User: The target is the Avirulence Effector AvrLm4-7 domain-containing protein from the Colletotrichum acutatum species complex, and the binder is an 84-residue minibinder. How does the starting design sit on it?

Target: MKPTTFLAVMAIAGSGVNADCFPKGMIGHYGTWLKQKVTAVGADRLSLVCMAIAGAAKEAFVGEESRTFCMQEQDGLKWDFSIKNLNSGNRVLGQAECMSGLSKEAYNCYRGGRTSYWNWEYASDPNAGSCMGK

Starting design: VLVAEFEFAGITIQISPSVKASNPEAKDLQKRLLRRIFNLFKKLLKKAIKKKGNDDKDEKEERRYKRRYRKMKKKFRKFERKEQ

Predicted starting complex, target first:
């Protein structure tokens, strides 16, 4: 008789909108571009980010290590992704966990976001400029 | 700061792992991570070229991918030398 406890689960799912969204900055359109598949690979753009950051899963994050990944959407618009291990010890980040963390900041935030949890800080940040320029 | 820059599938990509400078293994960890990332994207690029084999096709596009792959390797070797 407690399927109603999962009213709270629905509320938690809605709470995904409570990522720490940036109040200002470049518009990322809730990561619509990141959801598109890269045809040659059959995977979306965000999964490419996570294949790099978490796909080197044989290399656990050491304490306080951060990994950044910049992807150019178009001239003048880039995405800066970052994940930081907030613990002092080594911690492995899996592909699914990486996708979950970065997608909340990208897909639930109009201008991207940055949120810290117990073990990880995730940022998905659309910015002006170029990945290759300063 | 150790940075890898390259183009993959028409998208410009820059990767930069950052480890605290106080960590005595920082440079070695960054090099291993970047090498794994380069190898990963190299495999993805090779897979993409094979998939396009059905598309008998734009030799210009294939040459563009190969040129960009060589640039990526060159930047990675340059990065390794800087960290001696």
């Amino acid at each position: 008789m407690k399927p109603t406890t999962f009213l709270a689960v629905m509320a938690i799912a809605g709470s995904g909108v409570n990522a720490d969204c940036f109040p200002k900055g470049m518009i990322g359109h809730y990561g619509t571009w990141l959801k598109q598949k890269v045809t040659a690979v059959g995977a979306d753009r965000l999964s490419l980010v996570c294949m790099a950051i978490a796909g080197a899963a044989k290399e656990a994050f050491v304490g306080e290590e951060s990994r950044t990944f910049c992807m150019q959407e178009q001239d003048g618009l880039k995405w800066d992704f970052s994940i930081k291990n907030l613990n002092s010890g080594n911690r492995v980040l899996g592909q699914a966990e990486c996708m979950s963390g970065l997608s909340k900041e990208a897909y639930n935030c109009y201008r991207g976001g940055r949120t810290s949890y117990w073990n990880w800080e995730y940022a998905s940040d659309p910015n002006a400029g170029s990945c290759m320029g300063k | 700061v150790l940075v890898a820059e390259f183009e993959f599938a028409g998208i410009t990509i820059q990767i930069s792992p950052s480890v605290k400078a106080s960590n005595p293994e920082a440079k070695d960890l960054q090099k291993r991570l970047l090498r794994r990332i380069f190898n990963l994207f190299k495999k993805l690029l090779k897979k993409a070229i094979k998939k396009k084999g059905n598309d008998d096709k734009d030799e210009k596009e294939e040459r563009r991918y190969k040129r960009r792959y060589r640039k990526m390797k060159k930047k990675f070797r340059k990065f390794e030398r800087k960290e001696q």

Model: The binder's second strand pairs with a target strand, making backbone hydrogen bonds from T12, Q14, S16 and S18 to the target's Q72, C70, T68 and S66. The binder's first helix lies across the target's M51, A52, E59 and V62, with further hydrophobic packing around the target's V41, L48 and F69. All structures and binding outcomes here are computed, not measured.

User: What is V19T likely to do to binding?

Model: Likely diminish it. The binder's V19, in the loop after the pairing strand, rests against the target's E65. Threonine has a similar shape but trades a methyl for a hydroxyl, and the variant cannot be placed reliably. The spot may favor a nonpolar side chain.

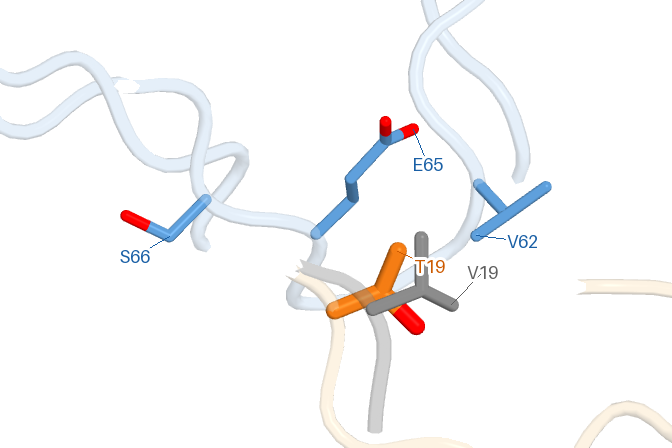
V19T near the target's V62, E65 and S66, with the old side chain in gray, the new one in orange and target residues in blue. These views use one predicted model apiece and draw its polar contacts as dashes; a bond that most other predictions lack is treated as absent in the text.

User: Does I37L make a better or a worse binder?

Model: A worse one, by prediction. I37 in the binder's first helix packs against the target's A52, and with leucine the binding arrangement becomes uncertain. Both residues are equally large and hydrophobic, so the position of the branch probably matters.

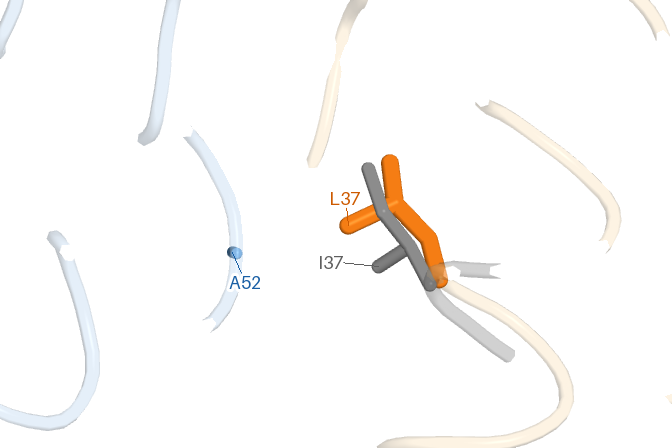
I37L beside the target's A52.

User: Is the binder improved by F41N?

Model: It appears not; predicted binding worsens. F41, a turn further along the helix, touches the target's A52 and F69. Asparagine yields no dependable pose, plausibly because a small polar amide cannot cover the nonpolar surface that the ring does.

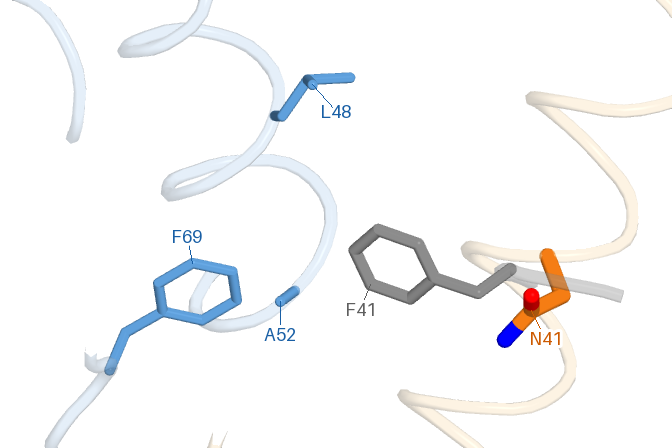
F41N with the target's L48, A52 and F69.

User: How should R36N rank against the best design so far?

Model: About level in predicted binding, so the starting design stays. The binder's R36, also on the first helix, packs against the target's E59 and forms a salt bridge with it. Asparagine instead touches the target's A57 and hydrogen-bonds to its backbone, while the binder's A48 loses contact with the target's A40. The salt bridge seems replaceable.

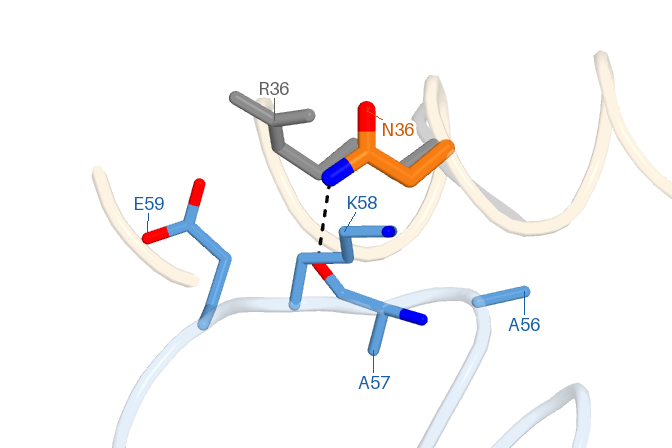
R36N alongside the target's A56, A57, K58 and E59.

User: Does L29D improve recognition of the target?

Model: No, recognition is predicted to be far worse. The binder's L29 makes a hydrophobic contact from the first helix to the target's V62. With aspartate, no convincing placement emerges. A short, charged group is probably a poor partner for valine, which cannot compensate it for lost water.

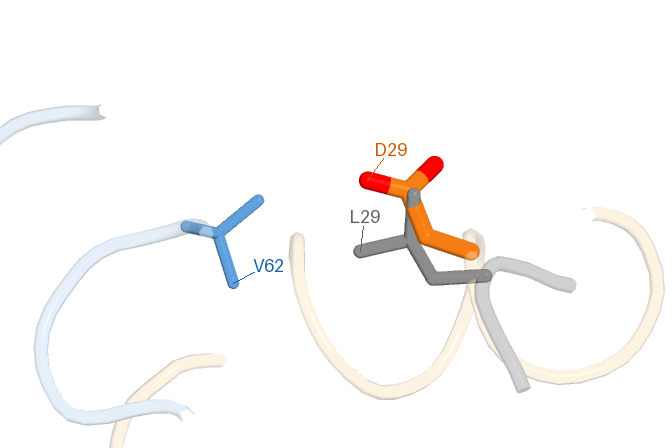
L29D next to the target's V62.

User: What is the likely effect of F41W?

Model: Weaker binding, according to the model. Tryptophan keeps an aromatic ring where the binder's F41 meets the target's A52 and F69, yet the complex is poorly defined. Since asparagine also fares worse, the site seems to suit a nonpolar group of about phenylalanine's size.

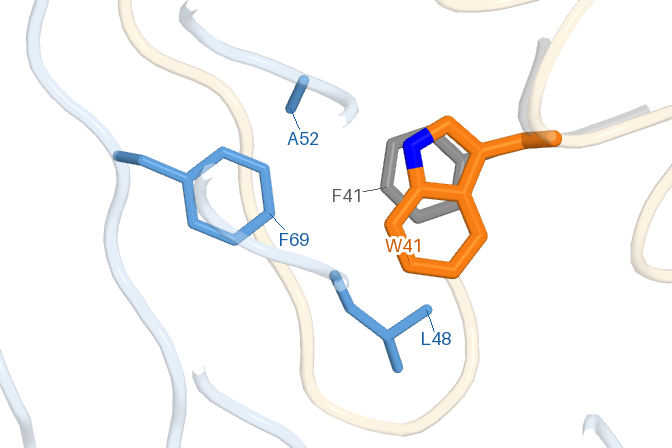
F41W among the target's L48, A52 and F69.

User: Is the F8Y design a better or a worse binder?

Model: A much worse one, as computed. F8 on the binder's first strand nestles against the target's V41 and L48. Tyrosine adds only a hydroxyl, but leaves the pose in doubt. That group may crowd these hydrophobic neighbors or lack a hydrogen-bond partner.

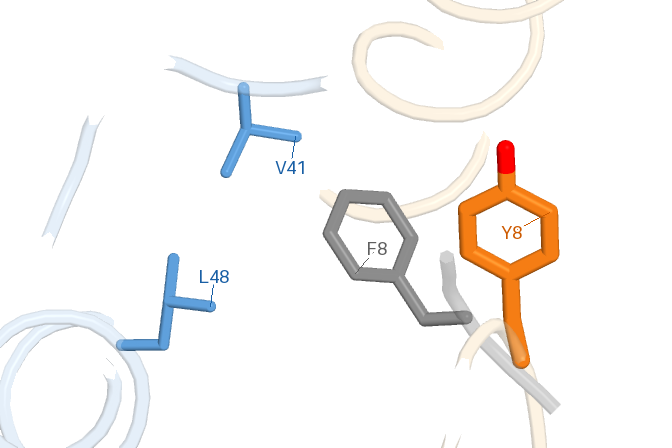
F8Y with the target's V41 and L48.

User: Does Q14Y improve the binder?

Model: It appears not; predicted binding falls sharply. The binder's Q14 pairs through its backbone with the target's C70, while its side chain lies against the target's C131 and hydrogen-bonds to that residue's backbone. The tyrosine design has no trustworthy pose. A bulky, rigid ring may fit badly beside the paired strands.

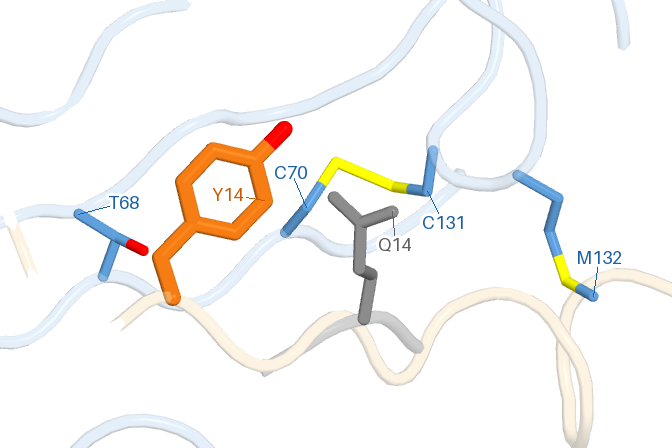
Q14Y overlaid on the earlier design's pose, near the target's T68, C70, C131 and M132.

User: Where does Q14M rank against the best design so far?

Model: Below it in predicted binding, though the drop is smaller than with tyrosine. Methionine is flexible like glutamine, yet its placement by the target's C70 and C131 is also uncertain. Flexibility alone seems insufficient, and a polar tip may matter.

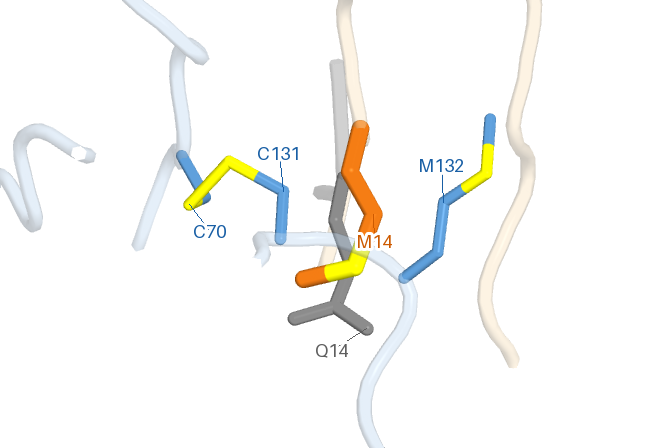
Q14M near the target's C70, C131 and M132.

User: Does S16H confer better recognition?

Model: No, modelled recognition worsens. The binder's S16 sits in the pairing strand, hydrogen-bonded through its backbone to the target's T68. Histidine has the same backbone groups, but the model cannot settle on a complex. Its larger ring might disturb the close approach of the strands.

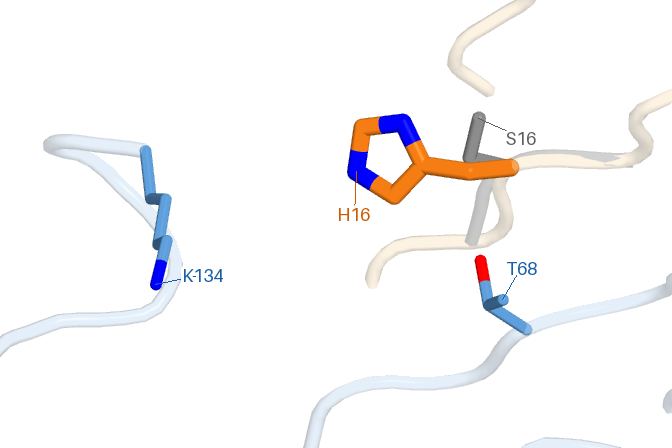
S16H with the target's T68 and K134.

User: What is R36H likely to do to binding?

Model: Likely little, so it is not kept. Histidine still packs against the target's E59 but gives up the salt bridge, and it hydrogen-bonds to the backbone of the target's M51. The binder's L40 gains contact with the target's A52, while the binder's A48 leaves the target's A40. As with asparagine, a backbone hydrogen bond may stand in for the charge pair.

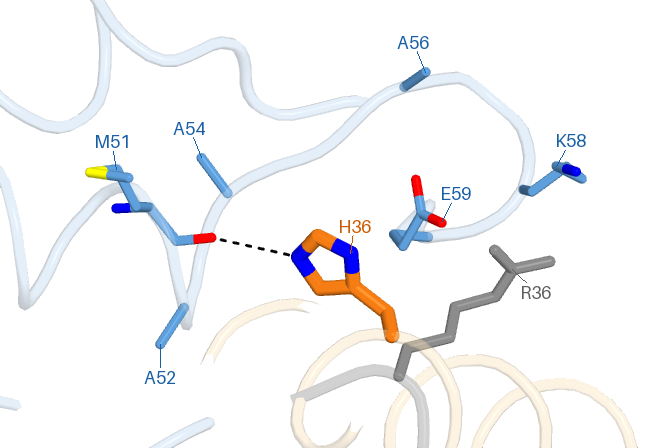
R36H near the target's M51, A52, A54 and E59.

User: Does K20Y make the binder better or worse?

Model: Worse, in the prediction. The binder's loop residue K20 forms a salt bridge with the target's E64. Tyrosine cannot supply the positive charge, and its design is not docked with any certainty. This charge pair may matter more than the one at position 36, although the ring's bulk could also be responsible.

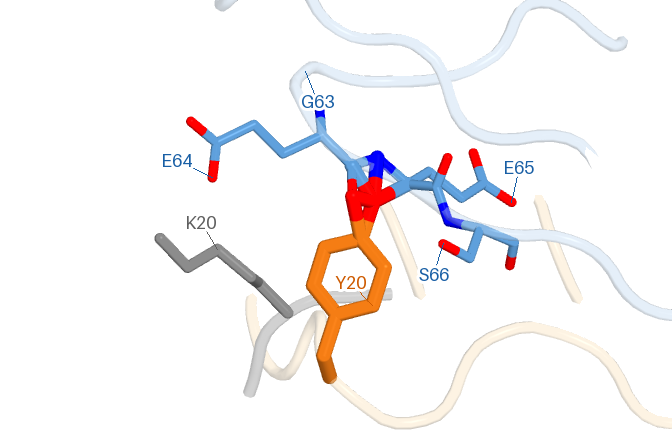
K20Y beside the target's G63, E64, E65 and S66.

User: Is the binder improved by I13D?

Model: It appears not; expected binding is far weaker. The binder's I13 reaches from the pairing strand onto the target's F69. With aspartate there is no credible pose. It would bring a charge into a hydrophobic cluster and is a poor strand former, and either could explain the result.

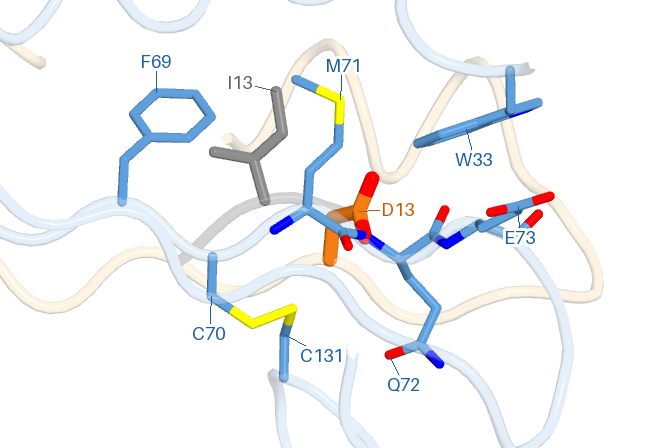
I13D overlaid on the earlier design's pose, with the target's W33, F69, C70 and M71.

User: How should L33F rank against the best design so far?

Model: Far above it in predicted binding, and it becomes the best design so far. Leucine at this position in the binder's first helix touches the target's E59 and R67, whereas phenylalanine packs only against R67. A flat aromatic face can lie well against arginine, which may explain the gain.

The neighbors adjust too. The binder's R36 now hydrogen-bonds to the backbone of the target's A52 and A54, and the binder's L40 reaches the target's A52. The salt bridge from the binder's R32 to the target's E59 disappears, as does the contact from the binder's A48 to the target's A40. Part of the benefit could therefore come from a better-seated helix.

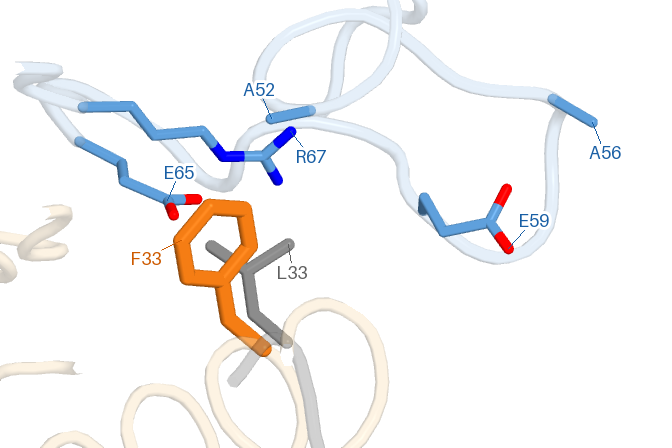
L33F with the target's A52, E59, E65 and R67.

User: On top of L33F, does Q14R improve recognition?

Model: Yes, predicted recognition improves, making L33F/Q14R the best design so far. Arginine keeps the backbone pairing with the target's C70 and the packing against C131, but lacks glutamine's hydrogen bond to the C131 backbone. That bond thus seems dispensable, and these contacts do not explain the gain. A long, flexible side chain with a polar end may suit the site, though tyrosine and methionine were assessed without L33F.

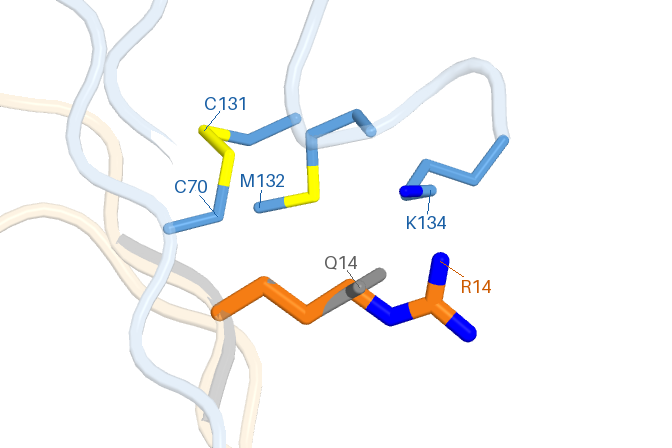
Q14R near the target's C70, C131, M132 and K134.

User: What is adding A4L likely to do to binding?

Model: Likely diminish it greatly, so it is not kept. Neither alanine nor leucine at this position on the binder's first strand makes lasting contact with the target. Elsewhere, the binder's F8 gains contact with the target's A40, the binder's K51 loses contact with it, and the binder's S16 loses its side-chain hydrogen bond to the target's T68. The effect looks indirect, perhaps because the larger side chain shifts the binder's own packing.

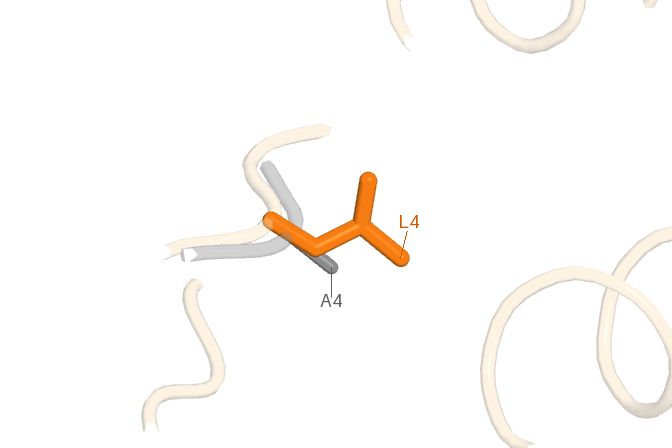
A4L, with no target residue close enough to be drawn.

User: Which design is best overall?

Model: L33F/Q14R, which has a confidently modelled interface and is predicted to bind far better than the starting design.

Final design: VLVAEFEFAGITIRISPSVKASNPEAKDLQKRFLRRIFNLFKKLLKKAIKKKGNDDKDEKEERRYKRRYRKMKKKFRKFERKEQ

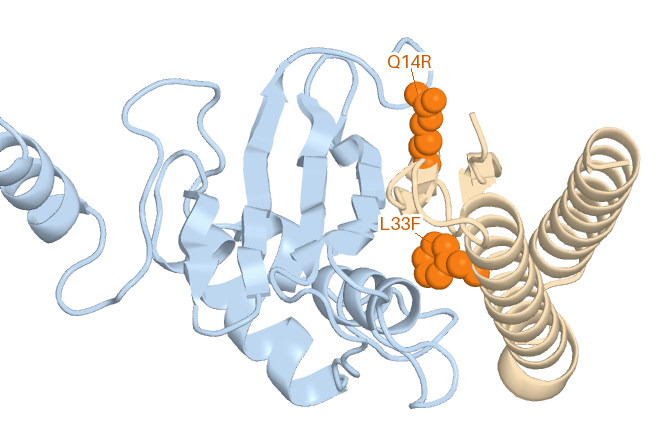
The whole final complex, with the target in pale blue, the binder in pale orange and the L33F and Q14R side chains as orange spheres.

User: What does this target want from a binder?

Model: The predictions favor a strand paired with the target's S66 to Q72, backed by closely fitting hydrophobic side chains. These include the binder's F8 against the target's V41 and L48, I13 and F41 against the target's F69, L29 against the target's V62, and I37 against the target's A52. They also favor phenylalanine at binder position 33, facing the target's R67, and arginine at 14, beside the target's C131. The binder's small S16, nonpolar V19 and positively charged K20 look worth keeping, while position 36 accepts arginine, asparagine or histidine in the starting design.

The predictions argue against aspartate at the hydrophobic binder positions 13 and 29, asparagine or tryptophan at 41, and tyrosine or methionine at 14. They also disfavor seemingly mild substitutions such as F8Y, V19T and I37L, and added bulk at binder position 4, even though it lies away from the interface.